Designing a helical minibinder for YtxJ

The target is the bacillithiol system redox-active protein YtxJ from Haliscomenobacteraceae, or possibly one domain of it: MGFLDNIFRQQNADIFPEWKILQTEDQLDALIQDSHAKPVVLFKHSIYCGISARIMHQLEKDWNFNNEELDFYYLDLITFRPISNKIASVTGVVHQSPQVILLQEGQVRYHTSHHMISVTGLREALERA

The starting binder has 63 residues: SAIEREIRALERELERMYRQGVLDDRAAQRGYSPAERMRRRDHFYVLKYRRRRLRILWRQENA

Here is the predicted structure of the unmutated complex.
Amino acid sequence: MGFLDNIFRQQNADIFPEWKILQTEDQLDALIQDSHAKPVVLFKHSIYCGISARIMHQLEKDWNFNNEELDFYYLDLITFRPISNKIASVTGVVHQSPQVILLQEGQVRYHTSHHMISVTGLREALERA
Amino acid sequence: SAIEREIRALERELERMYRQGVLDDRAAQRGYSPAERMRRRDHFYVLKYRRRRLRILWRQENA
Repeated sequence: MGFLDNIFRQQNADIFPEWKILQTEDQLDALIQDSHAKPVVLFKHSIYCGISARIMHQLEKDWNFNNEELDFYYLDLITFRPISNKIASVTGVVHQSPQVILLQEGQVRYHTSHHMISVTGLREALERA
Repeated sequence: SAIEREIRALERELERMYRQGVLDDRAAQRGYSPAERMRRRDHFYVLKYRRRRLRILWRQENA
């Protein structure tokens, strides 16, 4: 176990424990349908973007949703650019990085980007829907 | 592989920055302006999340 593994013990997981990874177009189709039963949030993240890193750290630090309240999907938009493009196409939300999109009942209920992304903002949006 | 080499390079840089106290706003960052300290902290997290993601990709290729 290396130096960083000792420091980042809880973050040696592939992704934040409460989050899911969006990696296929079939998953995207399925999660849009799943949004009829439970709210779904898509999080577009770039591993080269400082704002993306700041926002991701803030989301992980402040995270207070359980898996029964919503499904949260992380998208590596660099590796999975076709999925990022499909999200913009099917939702009509112009691509931004970083970006969150809240889906309920197959529809976009809320989206925001960059510095405006926060756990508080997501919770307020979820309560308004 | 190229992914493995990048992961190792990220690990070396992250360790170096951590030991320099980039996440600690006190004396380890003395001489940097507030904006420079913020940029250095942001850069640390960029490298951290890049490493985490590349490790996932490497595991998927070698599963």

Every structure and outcome here is a computational prediction, and none comes from an assay.

The binder starts with two helices against the target. The first lies along the target's hydrophobic Phe3, Leu4 and Ile7. The second reaches the target's Phe8, the helix carrying Ala53, Arg54, Met56, His57 and Glu60, and the loop holding Ile47 and Tyr48. It also forms salt bridges to the target's Asp5, Asp14, Arg54, Glu60 and Asp76. Each candidate is made from, and compared with, the best design so far, called the baseline.

1. Within the binder, the Tyr49Ala change decreases predicted affinity for the target. From the second helix, Tyr49 rests against the target's Ala53, Met56, His57 and Glu60, hydrogen bonding to Glu60 and the His57 backbone. Alanine has neither ring nor hydroxyl, and the candidate cannot be placed reliably on the target, suggesting that this tyrosine is an anchor. The baseline stays.

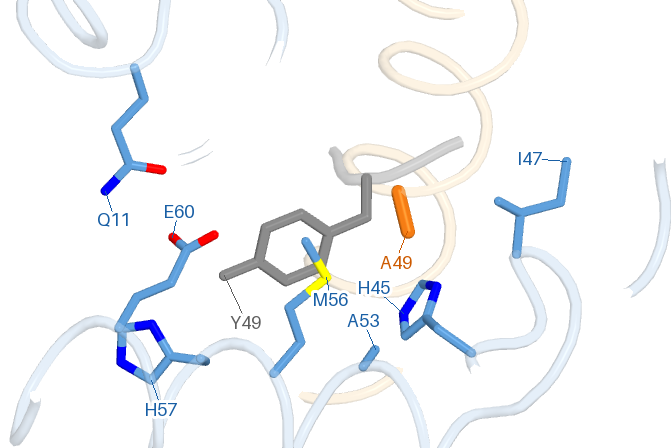
Tyr49Ala is overlaid on the earlier pose near the target's Ala53, Met56, His57 and Glu60, with the old side chain gray, the new one orange and target residues blue. The close-ups each come from a single predicted structure, whose polar contacts are dashed; only those that persist from model to model count as bonds in the text.

2. The predicted affinity conferred by Tyr18His roughly equals that of the baseline. Tyr18, on the first helix, covers the target's Phe3 and Ile7, whereas the smaller, more polar histidine finds no lasting partner. Binder residues 11, 14 and 15 also lose contacts, but residues 4, 7 and 8 pick up the target's Phe3, which may compensate. The change is not kept.

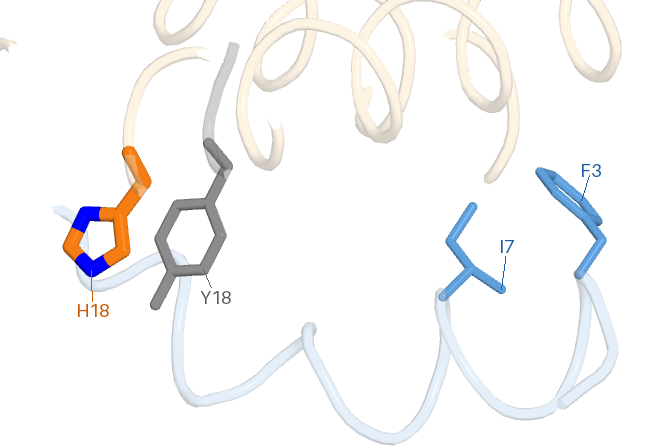
Tyr18His is shown with the target's Phe3 and Ile7.

3. In our computational screen, Phe44Leu is predicted to weaken binding. Phe44, on the second helix, meets the target's Phe8, and with leucine the binding arrangement becomes uncertain. Leucine is also hydrophobic, so the ring's size or flat face probably matters. Phenylalanine stays.

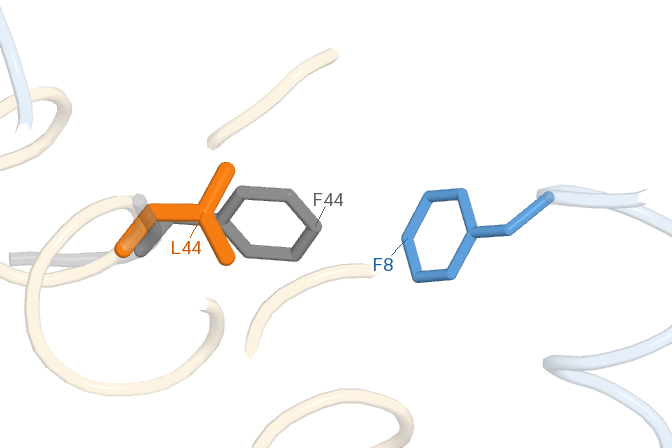
Phe44Leu is overlaid on the earlier pose beside the target's Phe8.

4. In this model, Glu15Arg/Tyr45Arg/Arg50Tyr appears to leave the binder much worse at binding the target. In the baseline, Glu15 touches the target's Phe3, Tyr45 lies against Ala53 and hydrogen bonds to His57, and Arg50 meets Ile47 and Tyr48. No dependable complex emerges for the candidate. Trading Tyr45's ring for a flexible, charged chain is a plausible cause, but the changes cannot be separated. All are dropped.

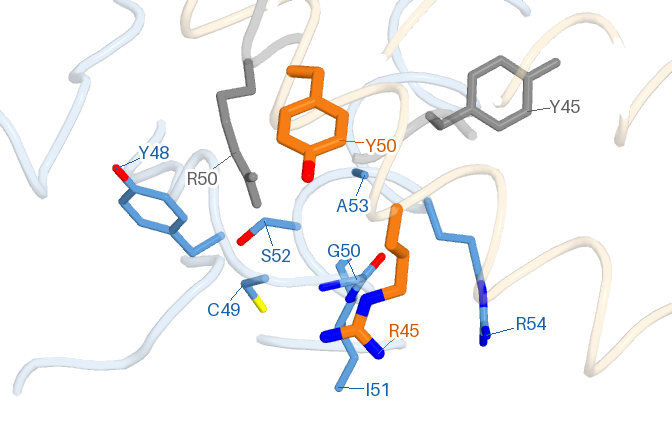
Tyr45Arg and Arg50Tyr are overlaid on the earlier pose by the target's Tyr48, Gly50, Ala53 and Arg54.

5. Here's what Glu15Lys/Met38Gln/Arg52Lys does to this binder: it greatly raises predicted affinity. Lys15 keeps the contact with the target's Phe3, and Gln38 settles against the target's Arg54, which methionine only grazed. Position 52 leaves the target's Asp14 and Glu60 for Trp19, where lysine's methylene groups can lie against the ring. The binder's Tyr49 also reaches Trp19, Lys48 pairs with Glu60 and Arg53 meets Tyr74, although a few contacts go, including Tyr49's bond to the His57 backbone. Engaging Trp19 may explain the gain, but the credit belongs to the set, which becomes the baseline.

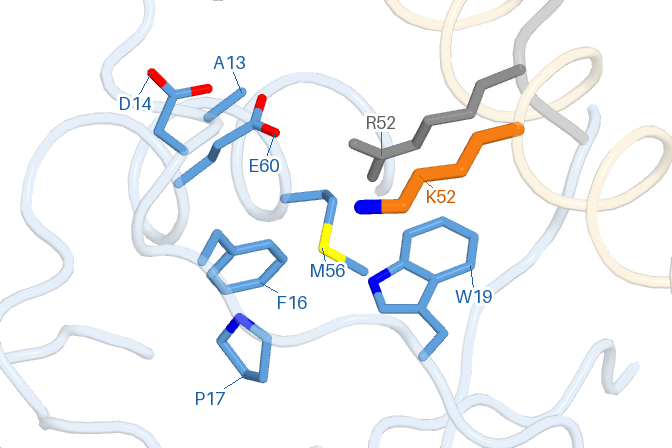
Arg52Lys is shown with the target's Asp14, Phe16, Trp19 and Glu60.

6. Within the binder, the Lys48His change sharply decreases predicted affinity. From the second helix, Lys48 lies along the target's Phe8, hydrogen bonds to Gln11 and forms a salt bridge with Glu60. Histidine, shorter and mostly uncharged, touches Ile7 instead. The whole binder shifts, and its Tyr49 loses the target's Trp19. Lysine's reach and charge seem to hold the helix in register, and it is retained.

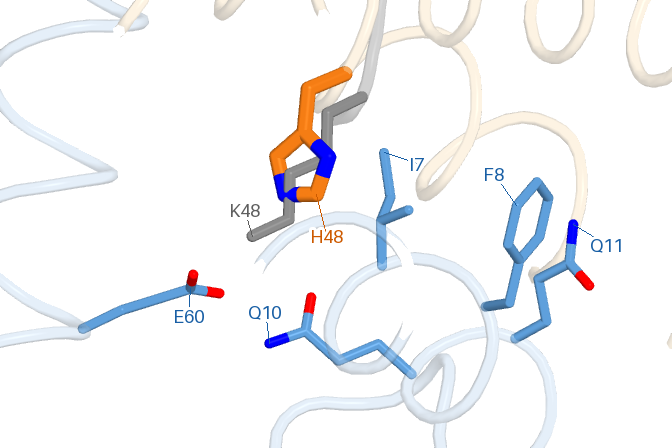
Lys48His is shown with the target's Ile7, Phe8, Gln11 and Glu60.

7. The predicted affinity conferred by Tyr49Leu trails that of the baseline by a wide margin. Tyr49 now spans the target's Trp19, Ala53, Met56, His57 and Glu60, still hydrogen bonding to the last. Leucine, like alanine, leaves the binder's placement unresolved. Hydrophobic bulk alone appears to be no substitute for a long aromatic side chain with a polar tip, so tyrosine stays.

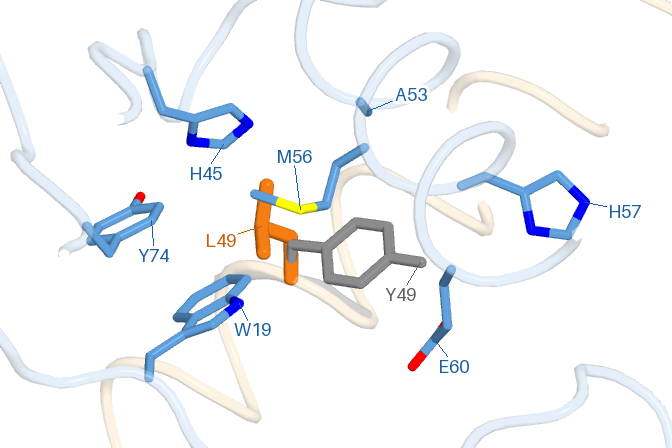
Tyr49Leu is overlaid on the earlier pose among the target's Trp19, Ala53, Met56, His57 and Glu60.

8. In our computational screen, Val46Tyr/Lys52Arg is predicted to weaken binding severely. Val46 sits against the target's small Ala53, and Lys52 against Trp19. The candidate has no trustworthy bound structure. Tyrosine may be too large for the space valine fills, though the arginine could contribute. Neither is kept.

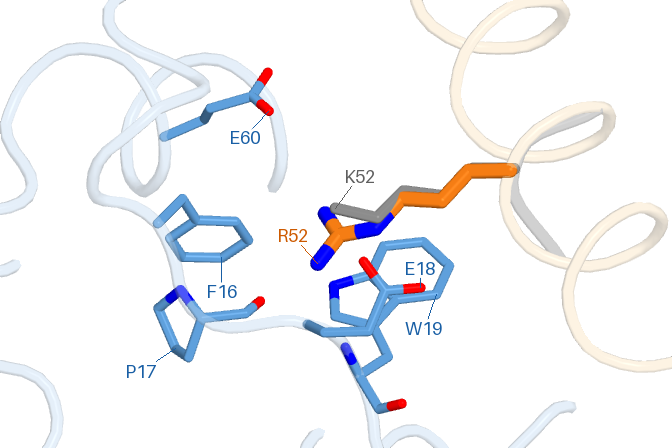
Lys52Arg is overlaid on the earlier pose near the target's Phe16, Pro17, Trp19 and Glu60.

9. In this model, Leu14Met/Ala27Glu appears to leave the binder better at binding the target. Leu14, on the first helix, has no consistent partner in the baseline, while the longer, more flexible methionine reaches the target's Leu4 and Phe8. Loop position 27 makes no stable contact before or after. The binder's Tyr49 regains its bond to the His57 backbone, as Lys48 and Arg50 lose hydrogen bonds. Fuller coverage of the hydrophobic patch is a reasonable explanation, although methionine is not tested alone. Both changes enter the baseline.

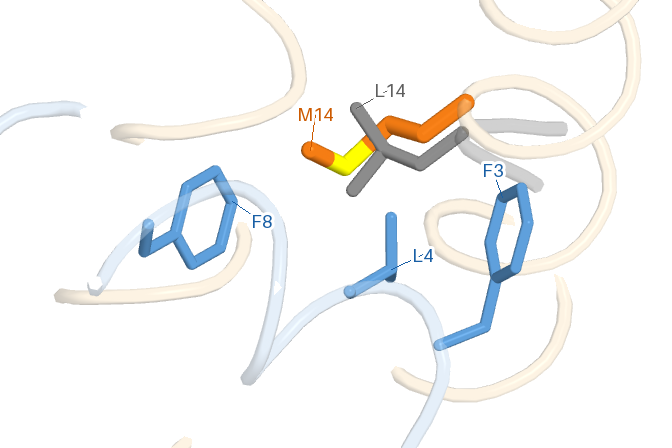
Leu14Met is shown with the target's Phe3, Leu4 and Phe8.

10. Here's what Lys52Arg does to this binder: it lowers predicted affinity. In this baseline, Lys52 both touches the target's Trp19 and pairs with Glu60. Arginine keeps the salt bridge but turns toward Asp14. The binder's Tyr49 loses Trp19 too, and Arg53 moves from the target's Tyr74 toward Ile47 and Thr79. With charge conserved, the cost seems to come from leaving Trp19. Lysine stays.

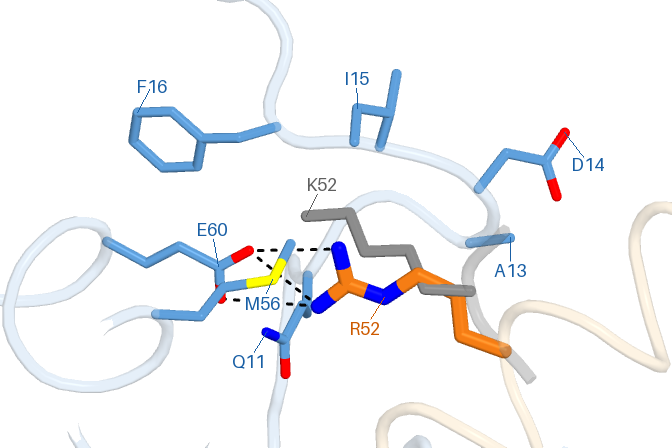
Lys52Arg is shown with the target's Asp14, Phe16 and Glu60.

11. Within the binder, the Arg53His change increases predicted affinity. Arg53, on the second helix, lies against the target's Tyr74 and forms a salt bridge with Asp76. Histidine gives up that bridge but touches both residues and adds Ile21. The binder's Lys48 recovers its bond to Gln11, and Lys52 trades Glu60 for the Pro17 backbone, while Tyr49 loses its backbone bond to His57. A compact ring apparently suits this partly hydrophobic surface better than a long, charged chain. This candidate becomes the baseline.

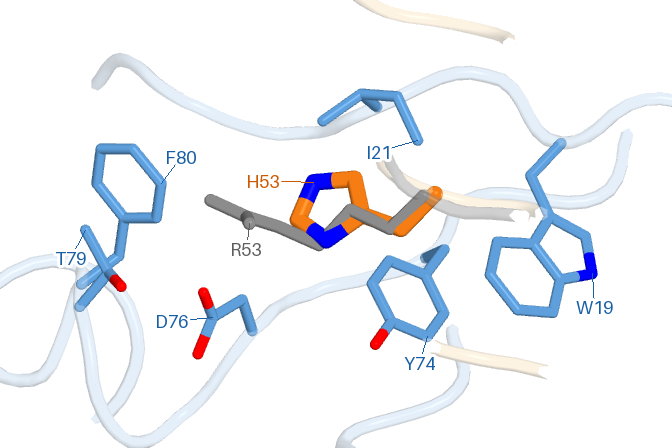
Arg53His is shown with the target's Ile21, Tyr74 and Asp76.

12. The predicted affinity conferred by Asp42Ser/Arg50His/Arg55Lys falls far below that of the baseline. Asp42 sits by the target's Gly50 and forms a salt bridge with Arg54, whereas Arg50 only brushes Ile47 and Tyr48, and Arg55 only brushes Asp5. The candidate's position on the target is uncertain. Serine's inability to form the bridge is the likeliest cause, though it is not isolated. The set is discarded.

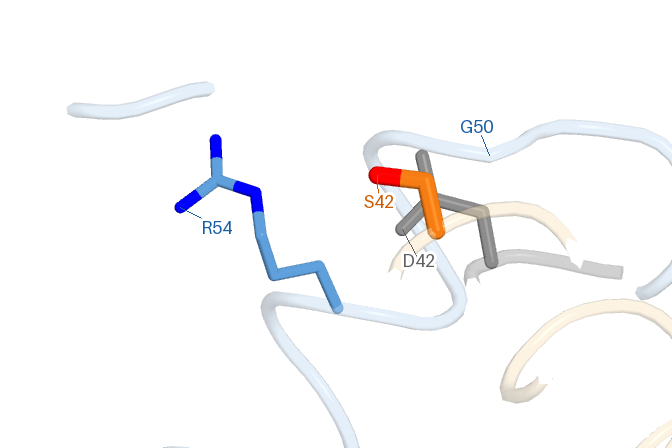
Asp42Ser is shown with the target's Gly50 and Arg54.

13. In our computational screen, Glu11Asp/Ile56Lys is predicted to weaken binding greatly. Shortening Glu11 nearly removes its contact with the target's Leu4. Ile56 nestles against the target's Glu18, Trp19 and Ile21; lysine keeps the last two and hydrogen bonds to the Trp19 backbone. The binder's Lys52 returns to Glu60, but its bond to Pro17 goes, as do the links from Lys48 to Gln11 and Arg59 to Glu18. The new polar contacts seem not to repay these losses, and either change could be responsible. Both are dropped.

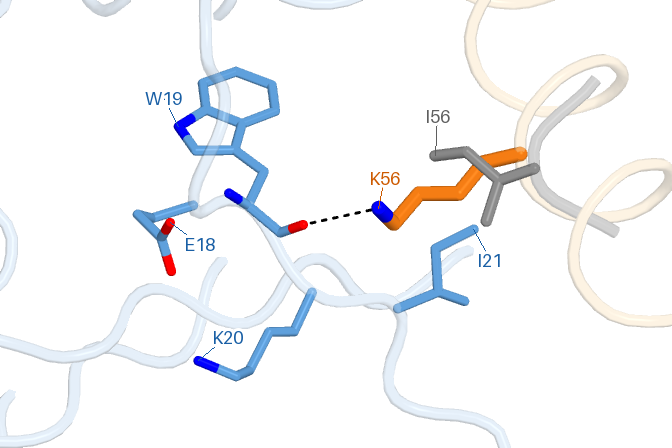
Ile56Lys is shown with the target's Glu18, Trp19 and Ile21.

14. In this model, Tyr18Phe appears to leave the binder about as good at binding the target as before. Phenylalanine covers the target's Phe3 and Ile7 as tyrosine does, although the binder's Met14 slips off Phe8. The hydroxyl seems dispensable, and the histidine result also points to a tolerant position. The baseline is unchanged.

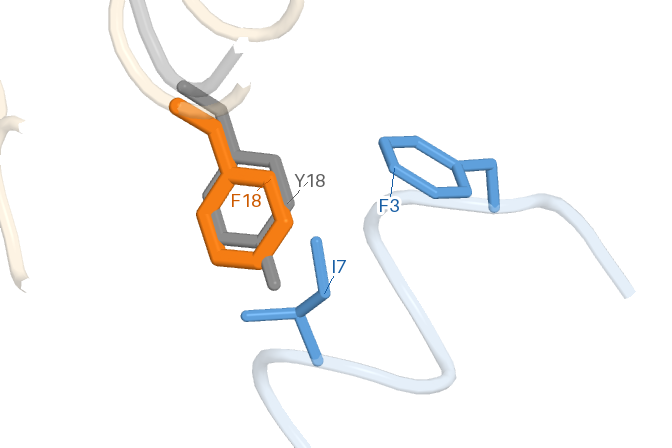
Tyr18Phe is shown with the target's Phe3 and Ile7.

15. Here's what Tyr18Val/Tyr49Phe/Arg50Asp does to this binder: it lowers predicted affinity steeply. Valine removes the ring over the target's Phe3 and Ile7, phenylalanine removes the hydroxyl that bonds to Glu60, and aspartate reverses a charge beside Ile47 and Tyr48. No reliable complex results. This fits the sensitivity of position 49, but does not show that its hydroxyl alone is essential. None is kept.

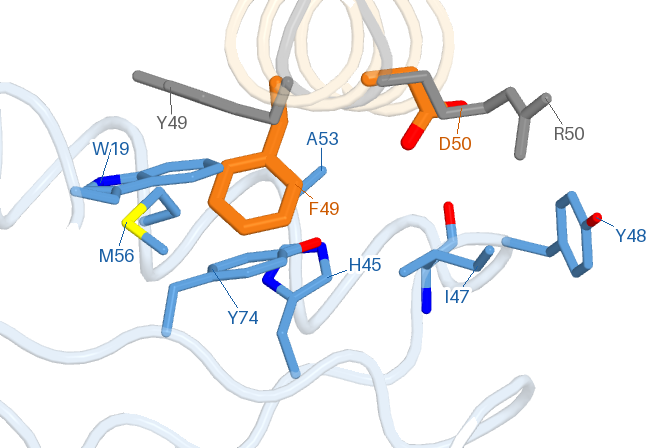
Tyr49Phe and Arg50Asp are overlaid on the earlier pose near the target's Trp19, Ile47, Tyr48 and Met56.

16. Within the binder, the Met14Leu/Gln38Met/Lys52Arg combination leaves predicted affinity about the same. Leu14 keeps the target's Leu4 but loses Phe8, and Met38 meets Arg54 as glutamine does. Arg52 loses Phe16, yet this time holds Trp19 and the Pro17 backbone. That suggests staying on this loop matters more than which basic residue does it, and cautions against crediting Met14 or Gln38 individually. The baseline stands.

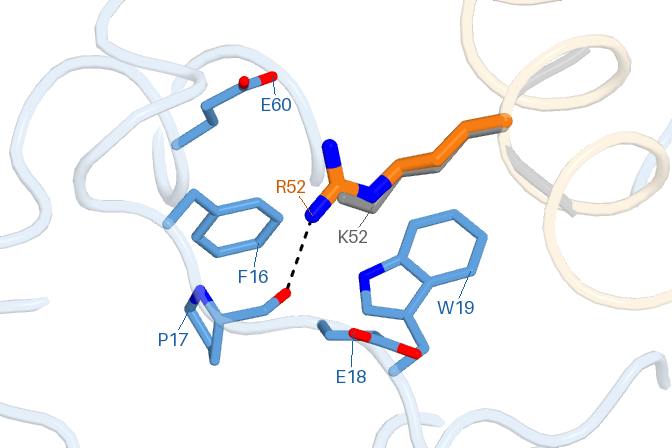
Lys52Arg is shown with the target's Phe16, Pro17 and Trp19.

The best design overall is candidate 11, which carries Leu14Met/Glu15Lys/Ala27Glu/Met38Gln/Arg52Lys/Arg53His. It is predicted to bind far better than the start, with a confidently modelled interface.

Its sequence is: SAIEREIRALEREMKRMYRQGVLDDREAQRGYSPAERQRRRDHFYVLKYRRKHLRILWRQENA

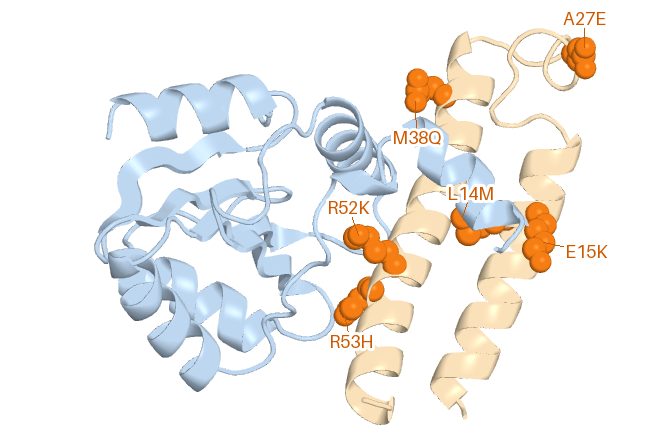
The final complex shows the target in pale blue and the binder in pale orange, with side chains that differ from the start as orange spheres.

The predictions favor a binder whose second helix carries the interface. Its core is Tyr49, bonded to the target's Glu60 among Trp19, Met56 and His57; an aromatic ring at 44 against Phe8; and a long, positive Lys48 reaching Gln11 and Glu60. They also favor a compact histidine at 53 against the target's Ile21 and Tyr74, and a basic residue at 52 that stays on Trp19, which lysine does more consistently than arginine. Evidence from grouped changes, and therefore less certain, supports an acid at 42 facing the target's Arg54, tyrosine at 45, a small hydrophobic residue at 46 and isoleucine at 56. The first helix covers the target's Phe3, Leu4, Ile7 and Phe8 with more latitude, accepting tyrosine, phenylalanine or histidine at 18 and apparently methionine or leucine at 14.

The predictions argue against replacing the rings at 44 and 49 with aliphatic side chains, swapping Lys48 for histidine, or drawing the binder away from the target's Trp19, even when a salt bridge is preserved.